# Fitting a helical minibinder to shikimate kinase

The binder covered a largely helical patch of shikimate kinase from Pantoea, where aromatic and aliphatic side chains lay among lysines and arginines. It was a 63-residue minibinder made of two helices and a connecting loop.

Target sequence: MKRTSDNRTMTKKYVFLFDGPIGVGKSSLGREVARRLNFGFIDGDDYSEPGPWLRSILKTSKKILFAGNHELEKFRCIIISYPLRYTNWFFYKKNFEKSGVDCRCIGLLADINNIRNRARKLSESEIQRSMVMLKQGYGSRMFSYMIVRTDKSGFEQTCQELMNALTEIVSNND

Starting binder: MDEERIRRLEKELRMIEGALKELDEALANPDGDEDFIPILKDIREALKIEAERIRRIIRRLRR

Backbone model:
Amino acid sequence: MKRTSDNRTMTKKYVFLFDGPIGVGKSSLGREVARRLNFGFIDGDDYSEPGPWLRSILKTSKKILFAGNHELEKFRCIIISYPLRYTNWFFYKKNFEKSGVDCRCIGLLADINNIRNRARKLSESEIQRSMVMLKQGYGSRMFSYMIVRTDKSGFEQTCQELMNALTEIVSNND
Amino acid sequence: MDEERIRRLEKELRMIEGALKELDEALANPDGDEDFIPILKDIREALKIEAERIRRIIRRLRR
Repeated sequence: MKRTSDNRTMTKKYVFLFDGPIGVGKSSLGREVARRLNFGFIDGDDYSEPGPWLRSILKTSKKILFAGNHELEKFRCIIISYPLRYTNWFFYKKNFEKSGVDCRCIGLLADINNIRNRARKLSESEIQRSMVMLKQGYGSRMFSYMIVRTDKSGFEQTCQELMNALTEIVSNND
Repeated sequence: MDEERIRRLEKELRMIEGALKELDEALANPDGDEDFIPILKDIREALKIEAERIRRIIRRLRR
């Protein structure tokens, strides 16, 4: 049996960047969704670098890019949780797409009152930082492929929504 | 209507223009970390291309 026009021997790979403010669920949802889908997971906060604003972001981004490329050797799809603005978004987008990897931003969004009332207790300073991040556009970026509310349903339902969305993206390209 | 789309694109364009300003300032004063210069230039070019794409869409929607 032969295939008449099949040139899909190279499987398309995906990076899903979960963006959002402190307390929105980037890492908890990202880790659990990755576990259920057998995707790789990278918590971008593990790579944070101190220093002047732009240099800190770029050093962090280089570490995340390296970790992401390494994880993609083991997984077709990975989730990276880290807040995004235009500079680090385009760094990831440009570098992953240069390697043929589909790179998409998933915005995670919640109202500050719902973040404050979650069982995980954020300090008041963390709540204040989350408020600032919401005002700065984290979780609702115009470059987001989609935006998912994390405060309208429970954790399980939100995980299922994210799993369905990511599976659909990957399936539509197979 | 196109009015809501244009307003959203204009907001995105202003955010990209702000990021370009930050990159220009960083490139003018790299603060001794010159191995980032090629990366910053690559990002700047990508943002310029995206900004021009958005400008063309806005012009088309306004006709």

All structures, and all judgments of whether binding rose, fell or held, were computed rather than measured. Each variant was built on the best design so far, called the reference, and compared with it.

## 1. A19E

A19, on the binder's first helix, only grazed the target's T87. A19E sent predicted binding far above that of the starting design.

The glutamate formed a salt bridge with the target's R85, packed against R85 and Y86, and hydrogen-bonded to T87 and the backbone of Y86 and T87. Its carboxylate apparently satisfied polar groups that alanine could not reach. This variant became the reference.

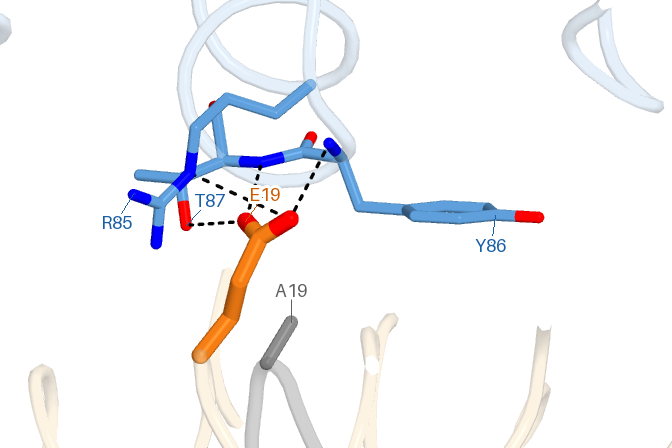
A19E, with the old side chain in gray, the new one in orange and the target's R85, Y86 and T87 in blue. The close-ups each come from a single predicted structure, whose polar contacts are dashed; the text follows the consensus of the predictions, so the two can differ.

## 2. R8F and L47Y

The binder's R8 brushed the target's S140 and M142, while L47, on the second helix, rested on Y86 and F90. Set against the reference, this variant's predicted affinity came out far behind.

F8 found no lasting partner. Y47 added hydrogen bonds to the target's T87, but the binder's E19 lost packing and its bond to the Y86 backbone. The tyrosine may have crowded E19, though neither substitution was tested alone.

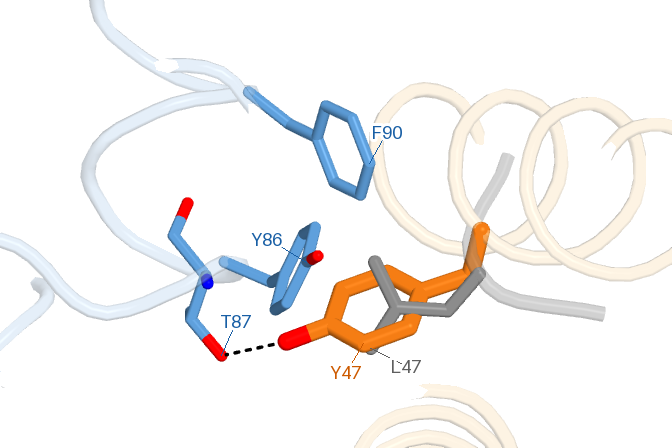
L47Y beside the target's Y86, T87 and F90.

## 3. R8S

The binder's R8, at the fringe of the target's S140 and M142, was changed alone. Where R8S was made, computed affinity was essentially preserved.

Serine made no stable contact, suggesting that the arginine had contributed little. The reference kept R8.

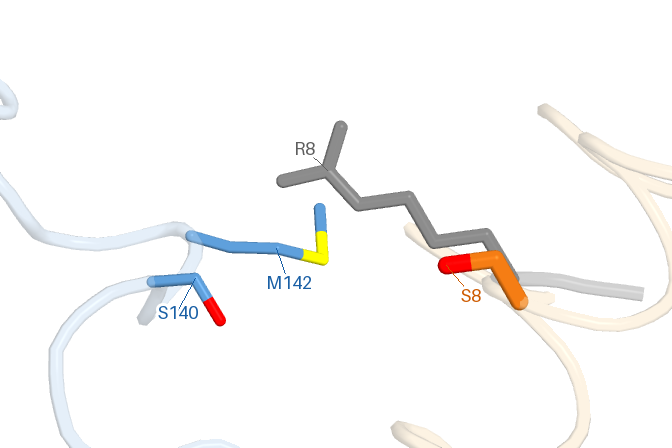
R8S near the target's S140 and M142.

## 4. E19Y, E22L and D31Y

The binder's E19 held the target's R85, Y86 and T87, E22 bonded to W53 and R85, and D31, in the loop, skimmed R55. With these substitutions, the modelled association deteriorated sharply.

Y19 packed on the target's W53, R85 and T87, L22 lay against W53, and Y31 made a backbone hydrogen bond with R55. Packing probably could not replace the polar bonds of the glutamates.

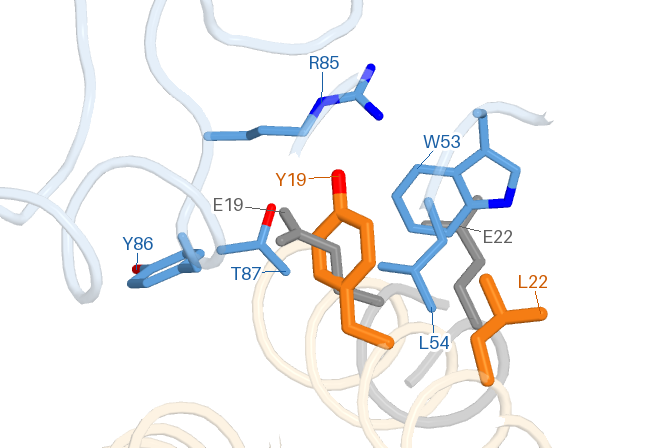
E19Y and E22L with the target's W53, L54, R85, Y86 and T87.

## 5. E19I, I43L and E50H

Besides E19 and its polar network, this variant changed the binder's I43, which sat on the target's T87, F90 and F91, and E50, which grazed Y86. Predicted binding afterwards was much weaker.

L43 kept the same partners and H50 packed on the target's Y86 and F90. I19 hardly reached the surface, and the binder's E22 lost its R85 salt bridge, making these polar losses the likeliest cause.

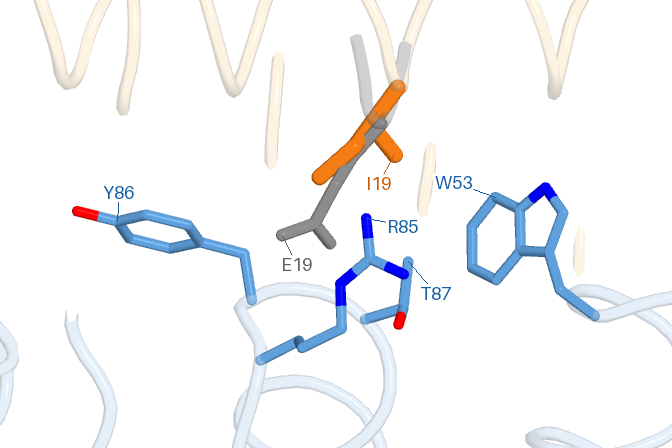
E19I facing the target's W53, R85, Y86 and T87.

## 6. E19P and E22V

Both of these binder glutamates paired with the target's R85, and they also hydrogen-bonded to T87 and W53, respectively. Computed binding fell far below the reference.

P19 merely packed on the target's T87, and V22 on W53 and L54. Neither side chain could hydrogen-bond, and proline may also have strained the helix.

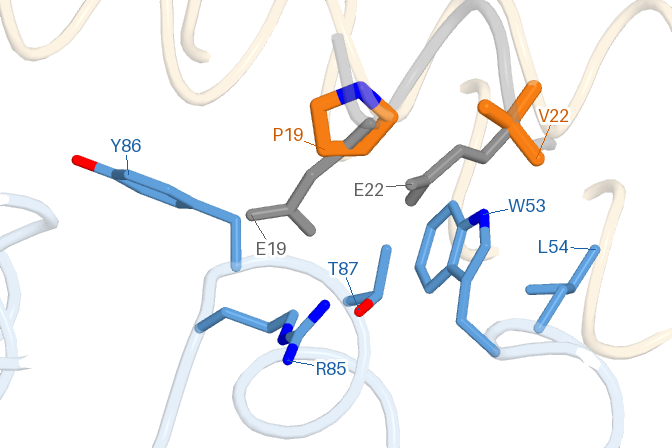
E19P and E22V among the target's W53, L54, R85, Y86 and T87.

## 7. E19N, L23H and A26I

Along the first helix, E19 gripped the target's R85 through T87, L23 lightly touched L54 and T87, and A26 grazed L54. These substitutions brought predicted binding down from the reference.

H23 packed on the target's L54 and T87, and I26 on L54 and R55. N19 made only a hydrogen bond to R85, a loss the extra packing apparently did not offset.

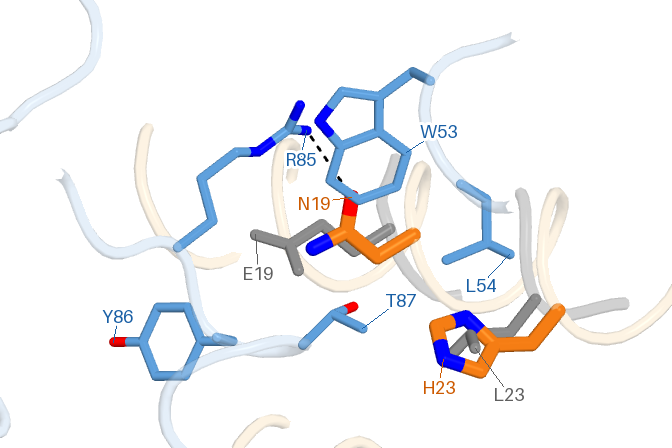
E19N and L23H with the target's W53, L54, R85, Y86 and T87.

## 8. P30S

P30, in the binder's loop, made a backbone hydrogen bond with the target's R55. The computed affinity of P30S came out about even with the reference.

S30 had no persistent contact, so that bond seemed dispensable. The substitution was not kept.

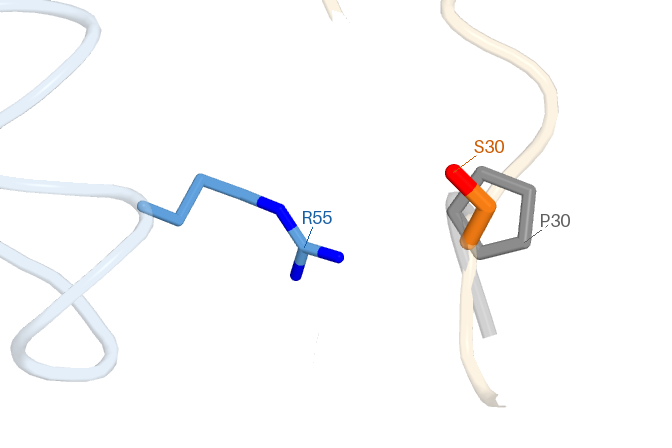
P30S near the target's R55.

## 9. L9I, E12P and P30L

The binder's L9 and E12 leaned on the target's M142, E12 also hydrogen-bonded to Y86, and P30 bonded to R55. With all three replaced, predicted affinity stayed about level.

P12 still packed on the target's M142, while I9 and L30 made no regular contact. The lost interactions were probably minor, and the reference stood.

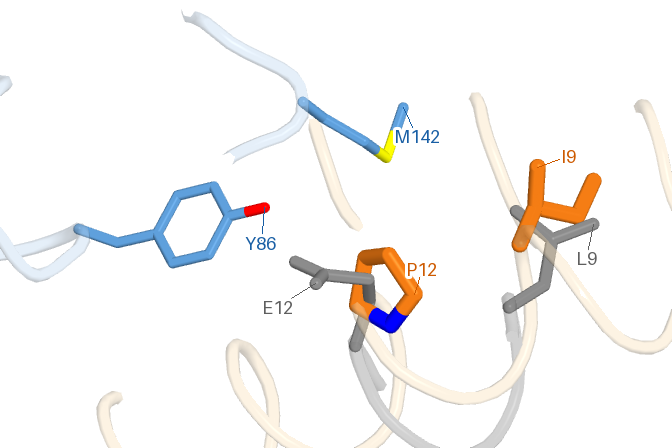
E12P and L9I beside the target's Y86 and M142.

## 10. K11I, E19M and I43V

The binder's K11 hydrogen-bonded to the backbone of the target's K135, E19 held R85 through T87, and I43 covered T87, F90 and F91. With this trio of substitutions, the modelled association worsened greatly.

No reliable binding pose emerged, so contacts could not explain the result. Losing E19 was a plausible contributor.

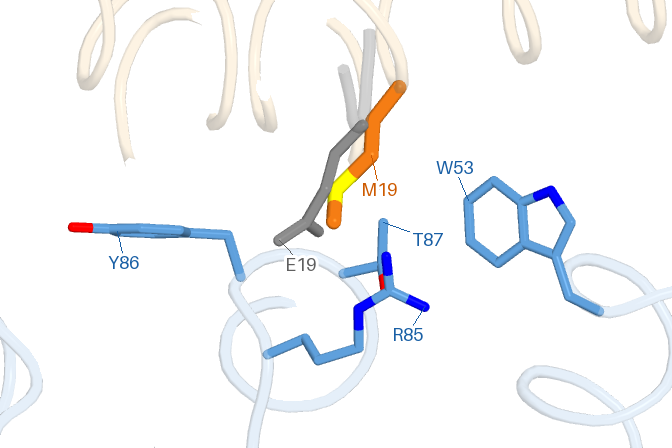
E19M with the target's W53, R85, Y86 and T87.

## 11. E19N

The binder's E19, bonded to the target's R85, Y86 and T87, was now replaced alone. Binding after E19N was predicted to be weaker.

Asparagine hydrogen-bonded to R85 and packed on T87, but lacked the salt bridge and the bonds to Y86 and T87. A shorter, neutral side chain seemed a poor substitute, which could also account for variant 7.

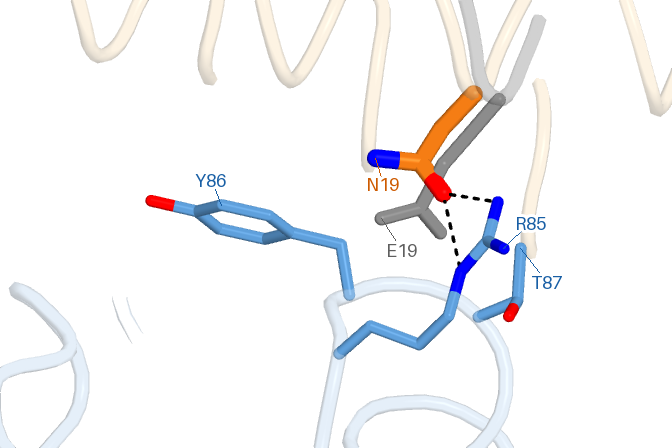
E19N beside the target's R85, Y86 and T87.

## 12. E12S and E50L

The binder's E12 hydrogen-bonded to the target's Y86 and packed on M142, while E50 scarcely met Y86. Predicted binding improved over the reference.

S12 kept the hydrogen bond, and L50 settled against the target's Y86, F90 and M142. Leucine plausibly suited this hydrophobic patch better than a charge did, although the substitutions were not separated. Both entered the new reference.

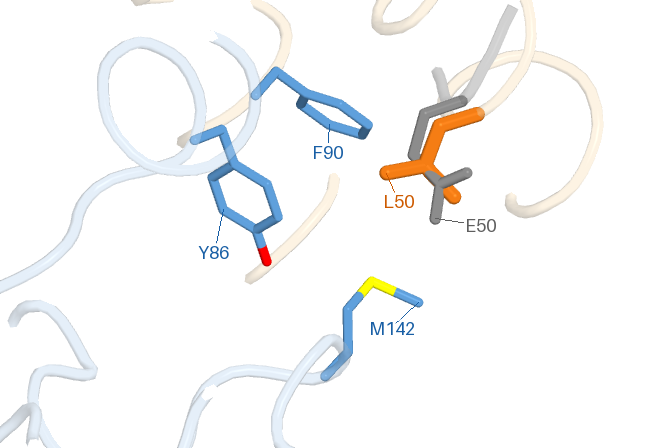
E50L against the target's Y86, F90 and M142.

## 13. S12A, I43F and A46D

The binder's S12 bonded to the target's Y86, I43 lay on T87, F90 and F91, and A46 touched F90. These substitutions lowered computed binding relative to the reference.

A12 traded its hydrogen bond for packing on the target's M142, F43 shifted from F90 toward L58, and D46 paired with K94. The binder's K11 also lost its K135 bond. Uncovering F90 may have outweighed the new salt bridge.

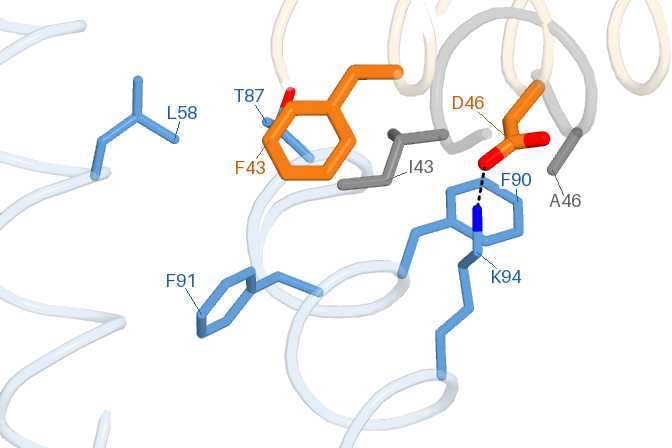
I43F and A46D with the target's L58, T87, F90, F91 and K94.

## 14. S12I, E19Y and D31W

The binder's S12 bonded to the target's Y86, E19 engaged R85 through T87, and D31 now formed a salt bridge with R55. This variant's predicted affinity came out behind the reference.

I12 packed on the target's Y86 and M142, and W31 on L54 and R55. Y19 covered the glutamate's site but hydrogen-bonded only to R85. Again, bulk seemed unable to replace polar bonds.

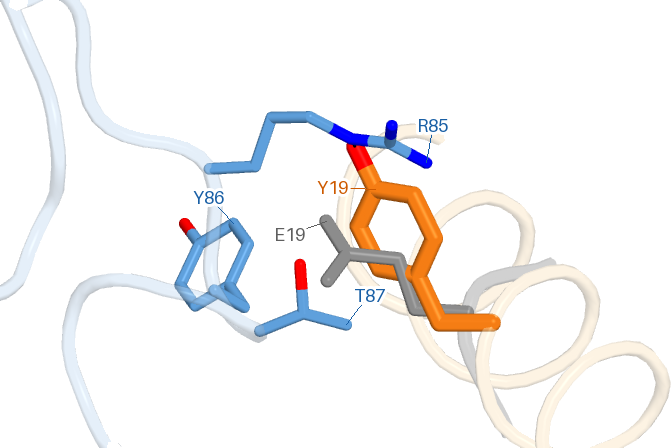
E19Y over the target's R85, Y86 and T87.

## 15. E19D, F36W and L50M

The binder's E19 held the target's R85 through T87, F36 lay on L58 and K62, and L50 on Y86, F90 and M142. Where these substitutions were made, modelled affinity dropped steeply.

M50 kept its partners, and W36 exchanged the target's L58 for F91. D19 retained the salt bridge and T87 bonds but lost Y86. Aspartate may have been too short, though the other changes could share the blame.

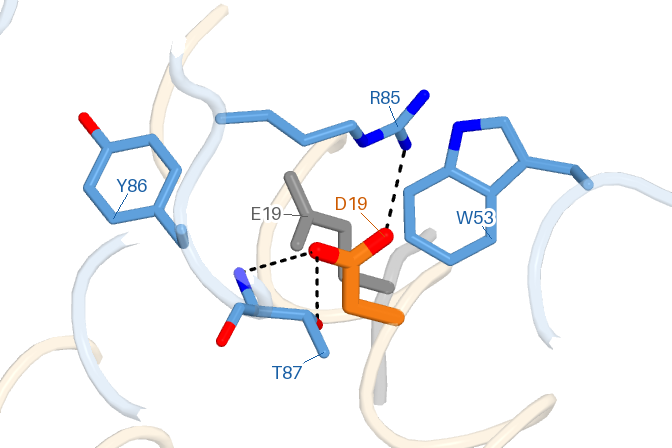
E19D with the target's W53, R85, Y86 and T87.

## 16. L50Q

The binder's L50 was nestled against the target's Y86, F90 and M142. With L50Q, the predicted association deteriorated.

Glutamine made only glancing contact with F90 and M142. This lone substitution suggested that the patch favored a nonpolar partner, and that leucine had helped variant 12.

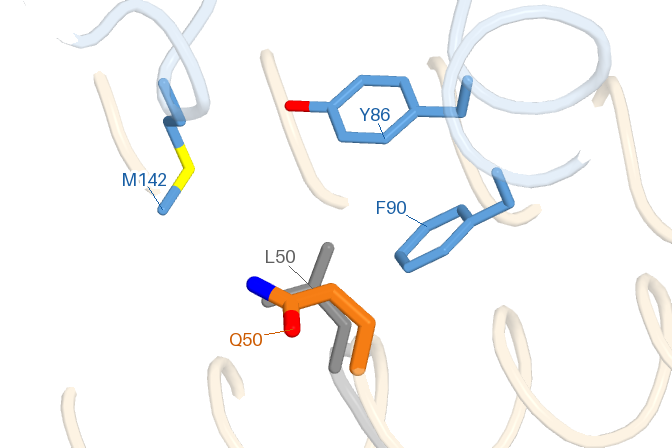
L50Q facing the target's Y86, F90 and M142.

## 17. R8Y, M15I and E22A

In the reference, R8 had no stable partner, M15 packed on the target's Q136, and E22 paired with R85. Computed binding after these substitutions was stronger.

Y8 packed on the target's M142 and hydrogen-bonded to the backbone of S140 and M142, which its ring and hydroxyl were well suited to do. I15 packed on Y86, and A22 on W53. The binder's E19 kept its hydrogen bonds but lost its R85 salt bridge, hinting that those bonds mattered more. No substitution could be credited alone, and all three entered the reference.

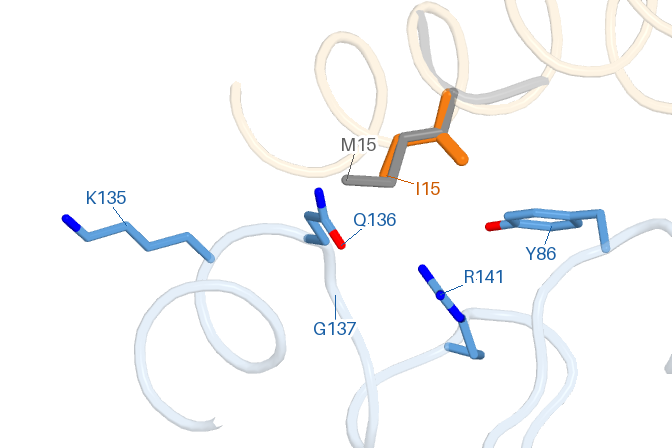
M15I among the target's Y86, K135, Q136, G137 and R141.

## 18. D35E

D35, on the binder's second helix, was just in reach of the target's K62. Predicted binding held about steady versus the reference.

The longer glutamate formed a salt bridge with K62, perhaps too exposed to solvent to add much. It was not kept.

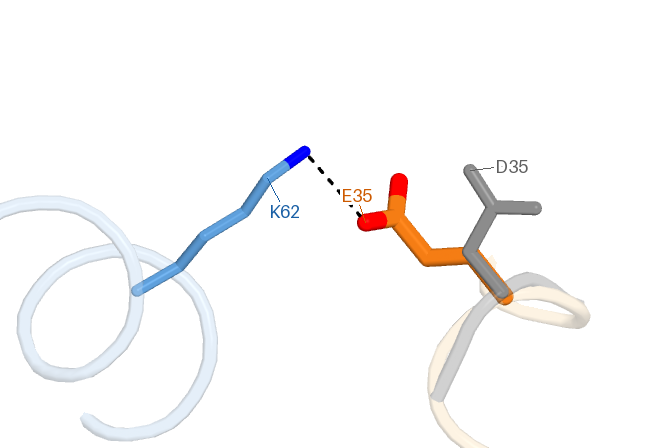
D35E beside the target's K62.

## What this target wants

Variant 17 was the best overall, carrying R8Y, E12S, M15I, A19E, E22A and E50L. It had a confidently modelled interface and was predicted to bind far better than the start.

Final binder: MDEERIRYLEKSLRIIEGELKALDEALANPDGDEDFIPILKDIREALKILAERIRRIIRRLRR

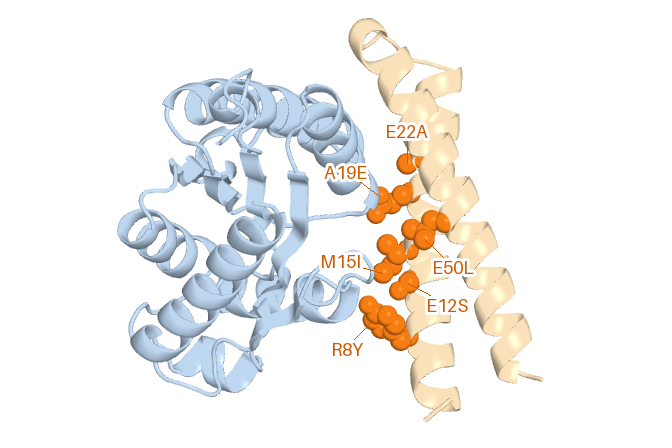
The final complex, with the target in pale blue, the binder in pale orange and side chains that differ from the start as orange spheres.

Above all, the predictions favored glutamate at binder position 19, hydrogen-bonded to the target's T87 and the backbone of Y86 and T87. Next came a nonpolar side chain at 50, where leucine met Y86, F90 and M142. The binder's I16, I43, A46 and L47 extended that hydrophobic cover over Y86, F90 and F91, while F36 and L40 covered L58. Tyrosine at 8, isoleucine at 15 and alanine at 22 were favored as a set.

The predictions argued against replacing E19, even with its close relatives, and against glutamate or glutamine at 50. Larger aromatics at 36, 43 and 47 appeared only in poorer variants, though never alone. Changes at loop position 30 and an extra salt bridge from 35 made little predicted difference.